The target was the RBD domain of human Regulator of G-protein signaling 12.

Target sequence: KHCCIHLPDGTSCVVAVKAGFSIKDILSGLCERHGINGAAADLFLVGGDKPLVLHQDSSILESRDLRLEKR

Starting nanobody, numbered sequentially along the chain: EVQLLESGGGEVQPGGSLRLSCAASGFTVSSSIMSWYRQAPGKQREWVSTIDLDGDTFYAESVKGRFTISRDNAKNTLYLQMSSLRAEDTAVYYCAKDKYDDGLFFLDGSFVYWGQGTLVTVKP

Modelled complex:
Amino acid sequence: KHCCIHLPDGTSCVVAVKAGFSIKDILSGLCERHGINGAAADLFLVGGDKPLVLHQDSSILESRDLRLEKR
Amino acid sequence: EVQLLESGGGEVQPGGSLRLSCAASGFTVSSSIMSWYRQAPGKQREWVSTIDLDGDTFYAESVKGRFTISRDNAKNTLYLQMSSLRAEDTAVYYCAKDKYDDGLFFLDGSFVYWGQGTLVTVKP
Repeated sequence: KHCCIHLPDGTSCVVAVKAGFSIKDILSGLCERHGINGAAADLFLVGGDKPLVLHQDSSILESRDLRLEKR
Repeated sequence: EVQLLESGGGEVQPGGSLRLSCAASGFTVSSSIMSWYRQAPGKQREWVSTIDLDGDTFYAESVKGRFTISRDNAKNTLYLQMSSLRAEDTAVYYCAKDKYDDGLFFLDGSFVYWGQGTLVTVKP
């Protein structure tokens, strides 16, 4: 199970999504690698305009395309 | 110290098969996100396949159904079984270990340790 995440610099990553692994865990890992303040960044579905809710389980993202945006 | 030693490359006829190996030391393959990349002459390095922490496997569309990534935990070794090889598969193949092992991996090879590469030549 996985989803794809597009970053503002044009790179893409794949992340495992599963029960017990939260959307916050995903955002934290991305922000750590890229030196982004996680409190000032959001994840979106590609084509969506609402930030994903961080406490939700990442399993809901299976096979979705996401984008990370800094505020 | 992370070390990755690829082997198994060589010349092969179209439609043939090869198995690449990547002997790892300084870490445990079964607890790491491991990938194969390749670089054809005059082209950028491209992602081929990944096996993640849970053993889930991922493939570039160009190799799906023909290549299989696997690992042998007892030998601490990563494999790439290649079959139905084509001329466009000719490249140097690189083993890569993710630096963070937190369930994320980048398709462009960011944040990895690289092996030295092994050459695969598929004859025209």

All structures and changes in binding were predicted computationally rather than measured in the laboratory.

The first mutant combined L104G and L107F in the binder's CDR3. Leu104 had rested against the target's Val15, Ile26, Gly29 and Arg33, and Leu107 against Val14. The mutant ranked worse than its parent, the starting design, which was retained. It could not be placed reliably on the target. Glycine may have cost hydrophobic contact and loosened the loop, but neither edit was tested alone.

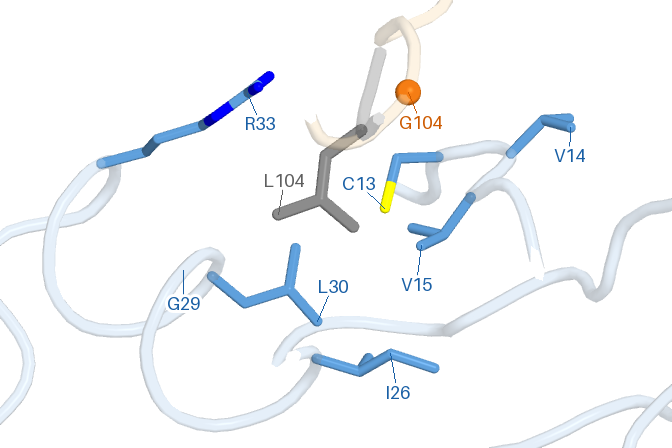
L104G near target Val15, Ile26, Gly29 and Arg33, with the old side chain gray, the new one orange and target residues blue. In every panel, a dashed line is a polar contact in that particular model; the text counts only contacts that most of the models share.

D54Q altered a CDR2 aspartate that formed a salt bridge with target Lys18, and F106T a CDR3 ring lying against target Cys13, Leu30 and Arg33. The predicted effect was probably negative. Gln54 hydrogen-bonded to Lys18, while Thr106 reached only Cys13. Binder Trp47 gained contact with target His2, and binder Asp56 a salt bridge with Lys18, perhaps too little to offset the losses.

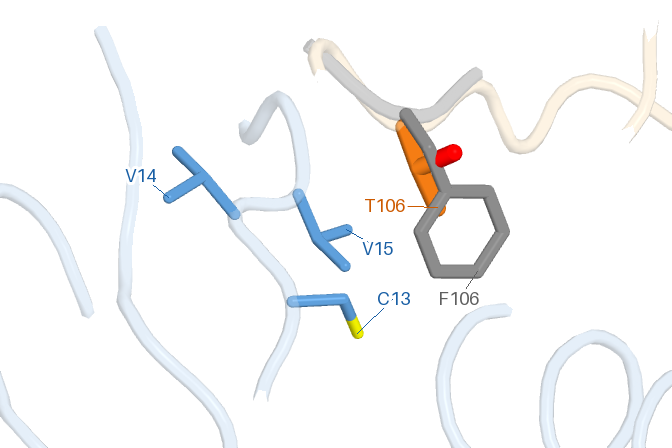
F106T beside target Cys13, Val14 and Val15, with the parent overlaid on the new pose.

V29I, at a CDR1 position without stable target contact, was paired with L107K, which replaced the leucine on target Val14. This mutant ranked far worse and yielded no dependable binding geometry. A charged lysine plausibly suited the nonpolar valine poorly, although V29I may have contributed.

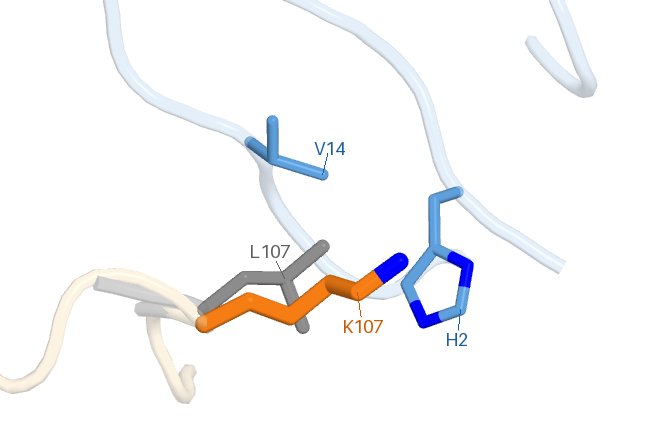
L107K near target His2 and Val14, with the parent overlaid on the new pose.

V29I appeared again with the CDR3 edits G103D and L107P. Of the original residues, only Leu107 had consistently touched the target, at Val14. The combination was expected to reduce affinity greatly, and its placement was uncertain. Proline lacks the amide hydrogen used in pairing with a target strand, offering one possible reason; losing a flexible glycine offered another.

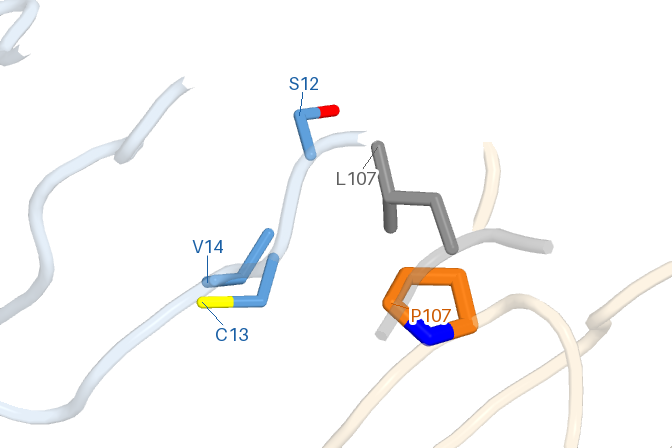
L107P alongside target Ser12, Cys13 and Val14.

D54W, Y100W and F106N together replaced the aspartate paired with target Lys18, the CDR3 tyrosine on target Arg33, and the phenylalanine against Cys13, Leu30 and Arg33. The result was expected to be a far weaker binder. No trustworthy complex emerged, but removing a charge pair while putting a polar amide in a largely hydrophobic site was a likely cause.

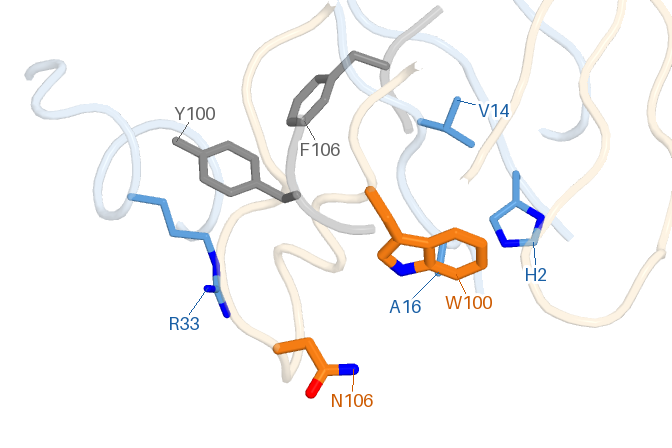
F106N and Y100W with target His2, Val14, Ala16 and Arg33, the parent overlaid on the new pose.

G109P changed a CDR3 glycine that had no lasting contact with the target. The mutant ranked slightly better and became the parent. Pro109 made no lasting contact either. Binder Phe106 gained target Gly29, while binder Leu104 lost its packing against Val15, Gly29 and Arg33. These shifts did not explain the gain, though proline may have stiffened the loop in a useful shape.

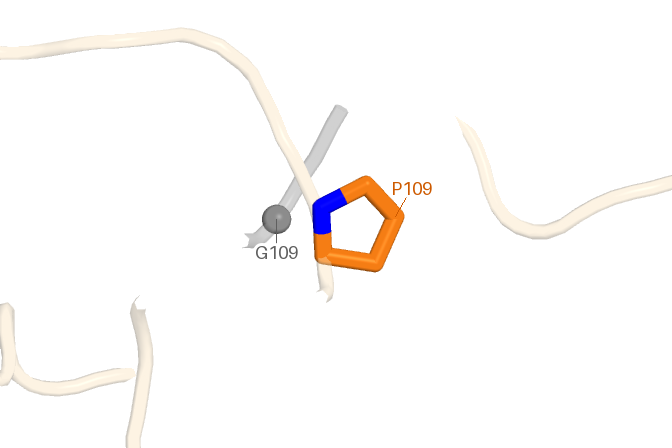
G109P, with the parent overlaid on the new pose and no target residue close enough to draw.

L107I and D108N followed. Leu107 had touched target Val14 and shared a backbone hydrogen bond with it, whereas Asp108 had no regular target partner. The ranking was essentially unchanged, and the parent was kept. Ile107 preserved both interactions and Asn108 remained unengaged, suggesting that the two aliphatic side chains served about equally.

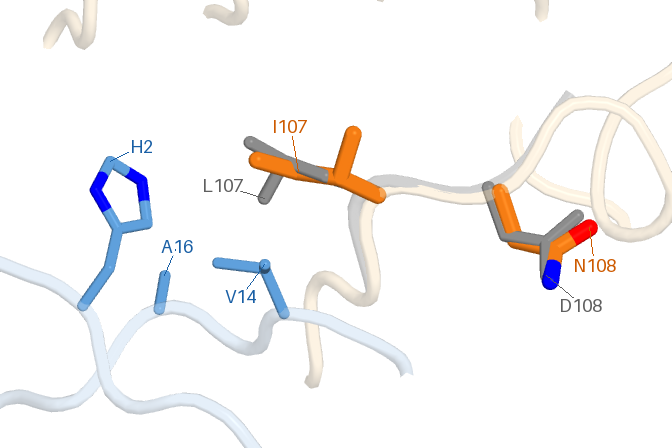
L107I and D108N near target His2, Val14 and Ala16.

S110R put a long, positively charged side chain in place of a CDR3 serine that had not stably engaged the target. The predicted effect was neutral, and the edit was set aside. Arg110 only grazed target Leu7, Thr11 and His34, apparently too lightly to matter in this parent.

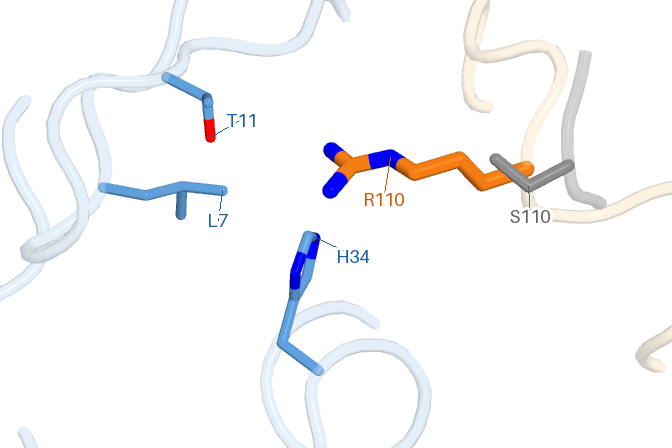
S110R with target Leu7, Thr11 and His34.

F111Y added a hydroxyl to the CDR3 ring that lay against Arg33 and His34 on a target helix. It was predicted to diminish binding. Tyr111 kept both contacts and hydrogen-bonded to His34, and binder Leu104 gained target Asp25, so the contacts did not account for the decline. Stripping water from the hydroxyl may have cost more than the new bond returned.

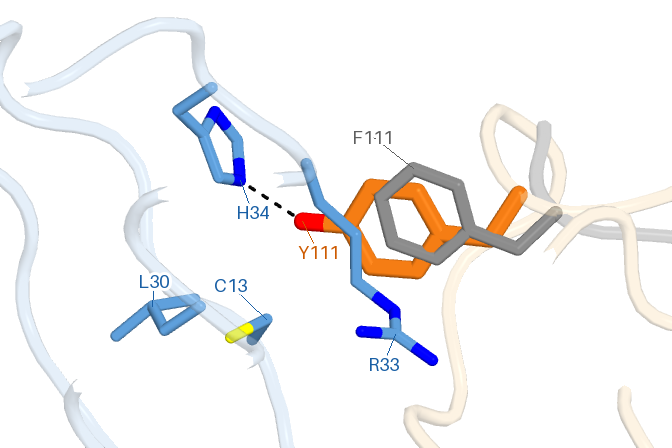
F111Y among target Cys13, Leu30, Arg33 and His34.

The next mutant carried D98Q, F105T and L107W in CDR3. Asp98 had brushed target Arg33, while Phe105 and Leu107 had held target Ala16 and Val14, respectively, through packing and backbone hydrogen bonds. Expected to enhance affinity slightly, all three edits entered the parent. Gln98 still brushed Arg33, and both backbone bonds survived. Thr105 no longer packed against Ala16, but Trp107 spanned Val14, Val15 and Ala16. Binder Leu104 also gained target Asp25, and Phe106 lost target Gly29. The indole's broader coverage of the strand may have outweighed the losses, though it was not isolated.

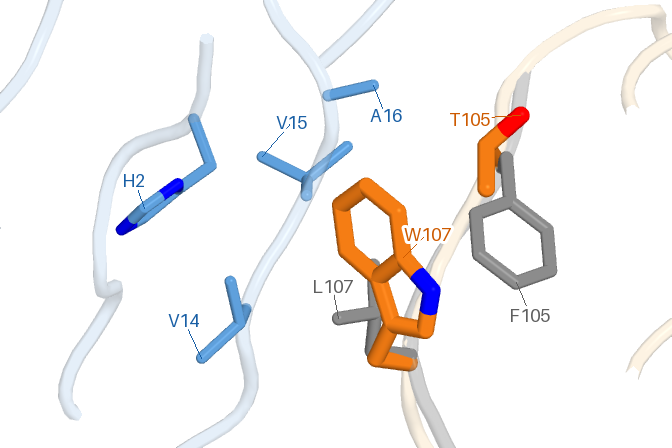
L107W and F105T beside target His2, Val14, Val15 and Ala16.

The reversions Q98D and T105F were then combined with F111Y. Gln98 had lightly touched target Arg33, Thr105 had bonded to the backbone of Ala16, and Phe111 had lain on Arg33 and His34. The predicted effect was strongly negative, with no reliable arrangement of the complex. F111Y was a suspect, having ranked worse alone, but the size of the drop went unexplained.

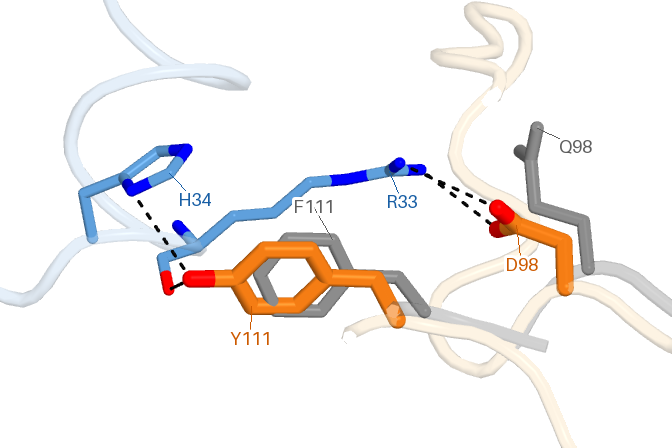
F111Y and Q98D near target Arg33 and His34.

D52Y, F106I and W107I replaced, respectively, a CDR2 salt-bridge partner of target Lys18, the ring against target Cys13, Val15, Leu30 and Arg33, and the indole along Val14 to Ala16. The mutant ranked far worse. Its contacts could not be assigned with confidence; the missing charge and the smaller reach of the isoleucines could each have mattered.

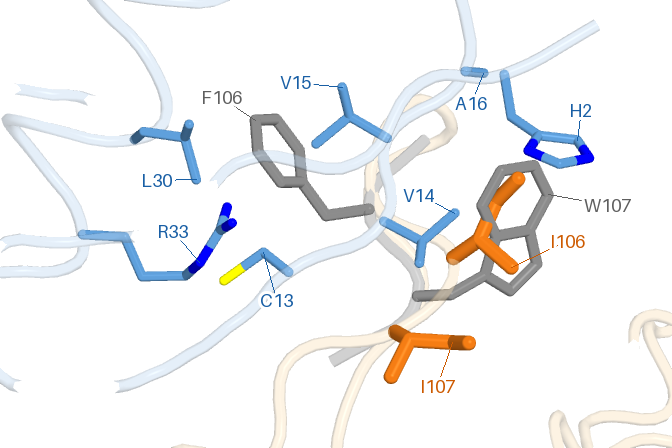
F106I and W107I with target Cys13 to Ala16, Leu30 and Arg33.

Another mutant joined F58Q, L104I and F111E. Phe58 in CDR2 had skimmed target Lys1. Leu104 had contacted target Phe21, Asp25 and Ile26, with its backbone bonded to Arg33, and Phe111 had covered Arg33 and His34. These edits were predicted to diminish binding sharply and left the binder's position unresolved. Glutamate might seem a good partner for arginine, but it probably could not replace a flat aromatic face; the other edits may also have contributed.

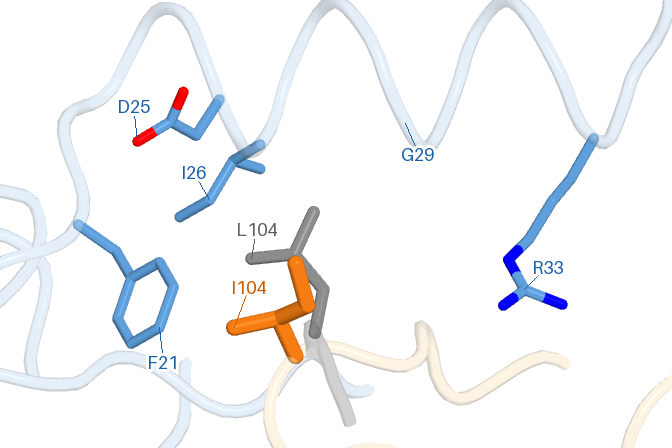
L104I among target Phe21, Asp25, Ile26, Gly29 and Arg33.

T105F was next paired with S110R. Thr105 had offered only its backbone bond to target Ala16, and Ser110 no persistent contact. The pair was predicted to boost binding and was carried forward as the parent. Phe105 kept the bond and packed against Ala16, while Arg110 just reached target His34. Binder Trp107 gained target His2, and Leu104 lost target Asp25. Because S110R had been neutral in an earlier parent, the restored ring, now alongside Trp107, seemed the likelier contributor.

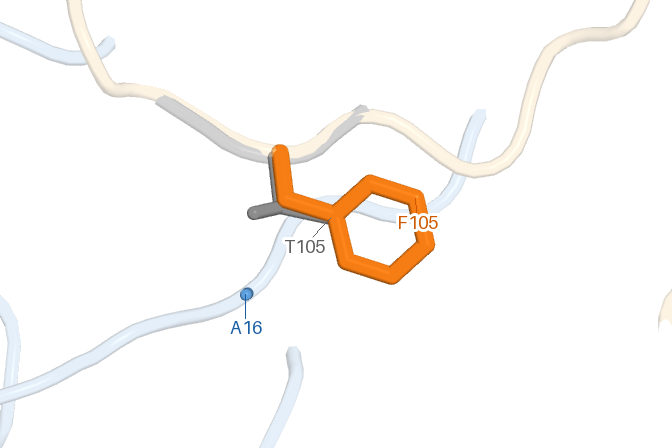
T105F beside target Ala16.

F105M exchanged that ring on target Ala16 for a flexible thioether chain. The mutant was expected to be a weaker binder. Met105 retained both the packing and the backbone bond; binder Leu104 regained target Asp25, and Arg110 hydrogen-bonded to target Thr11. However, the binder lost the Asp56 salt bridge to Lys18, the Leu104 backbone bond to Arg33 and the Trp107 contact with His2. The rigid ring may therefore have helped position other interface residues.

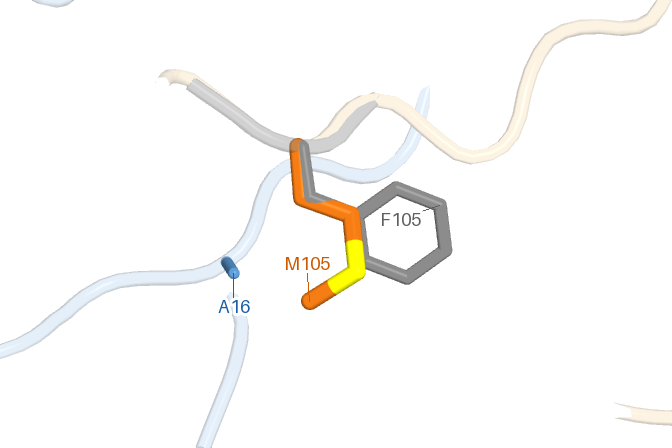
F105M beside target Ala16.

Y100D replaced the tyrosine resting on Glu32 and Arg33 of the target helix. This single edit was expected to reduce affinity greatly. No convincing complex was obtained, but aspartate presumably gave up the ring's packing surface and brought a negative charge close to Glu32.

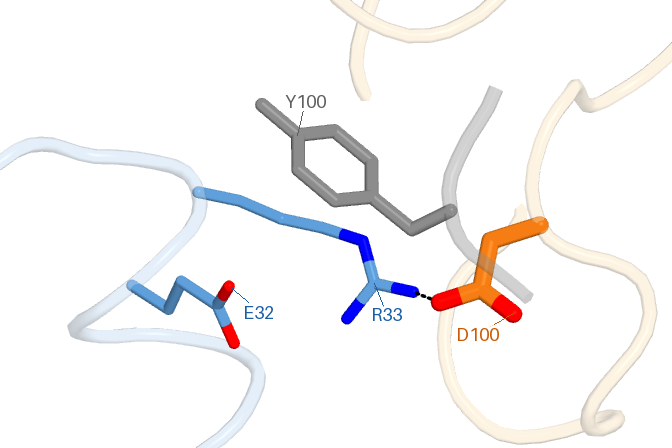
Y100D near target Glu32 and Arg33.

R110H and F111T changed the arginine in marginal contact with target His34 and the phenylalanine against Arg33 and His34. The mutant ranked far worse, and its binding mode remained uncertain. Since position 110 had accepted both serine and arginine, loss of the Phe111 ring was the more plausible cause.

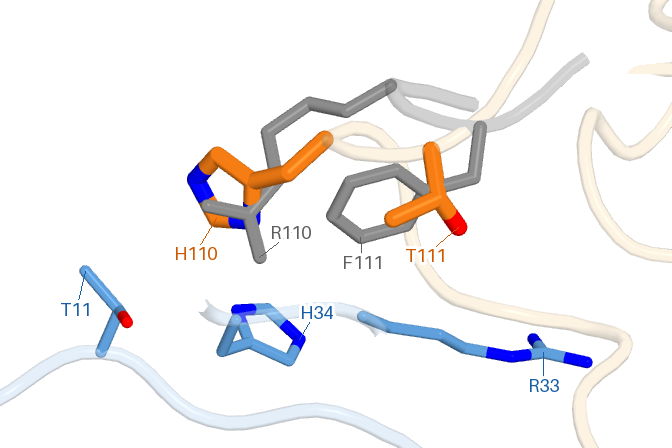
F111T and R110H near target Thr11, Arg33 and His34.

Y100W, F105W and W107I altered the tyrosine on target Glu32 and Arg33, the phenylalanine on Ala16, and the tryptophan spanning His2 and Val14 to Ala16. The predicted effect was strongly negative. Trp100 kept its contacts and hydrogen-bonded to Glu32, and Trp105 added His2, but Ile107 held only Val14. Binder Phe58 and Asp108 gained target Lys1 and Cys13, respectively, and binder Asp102 no longer sat near the like-charged Glu32. Reduced strand coverage at position 107 or awkwardly bulky new indoles may have outweighed these apparent gains.

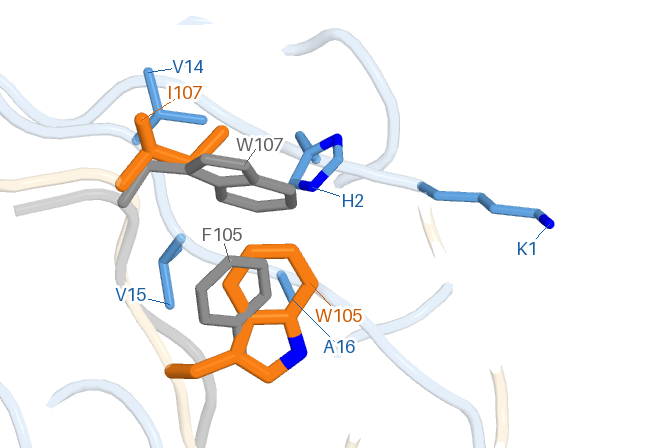
W107I and F105W with target Lys1, His2 and Val14 to Ala16.

The best design overall was the parent produced by T105F and S110R. It differed from the start by D98Q, L107W, G109P and S110R and ranked far better, with moderate confidence in its predicted interface.

Final sequence: EVQLLESGGGEVQPGGSLRLSCAASGFTVSSSIMSWYRQAPGKQREWVSTIDLDGDTFYAESVKGRFTISRDNAKNTLYLQMSSLRAEDTAVYYCAKQKYDDGLFFWDPRFVYWGQGTLVTVKP

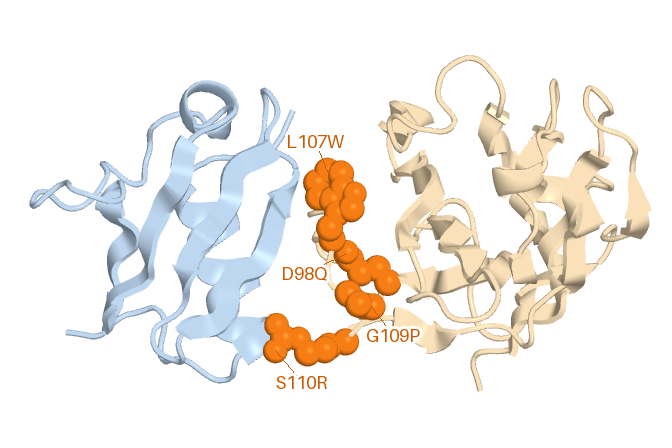
The whole final complex, with the target pale blue, the binder pale orange and side chains differing from the start as orange spheres.

The predictions favored a binder whose CDR3 covered both a strand and a helix of the target. Along the strand, binder Phe105 and Trp107 combined backbone hydrogen bonds to Ala16 and Val14 with aromatic packing. Binder Phe106 bridged target Cys13, Val15, Leu30 and Arg33, and the aliphatic Leu104 met target Phe21 and Ile26. On the helix, target Arg33 was flanked by the binder's Tyr100 and Phe111 rings and paired with Asp102, while the CDR2 residues Asp52, Asp54 and Asp56 supplied negative charge around target Lys18. Proline at binder position 109 gave a slight advantage without stable contact. Single edits argued against aspartate at 100, methionine at 105 and even tyrosine at 111. Combined edits suggested, less directly, avoiding glycine or isoleucine at 104, nonaromatic residues at 106 or 111, lysine or proline at 107, and trading Trp107 for isoleucine.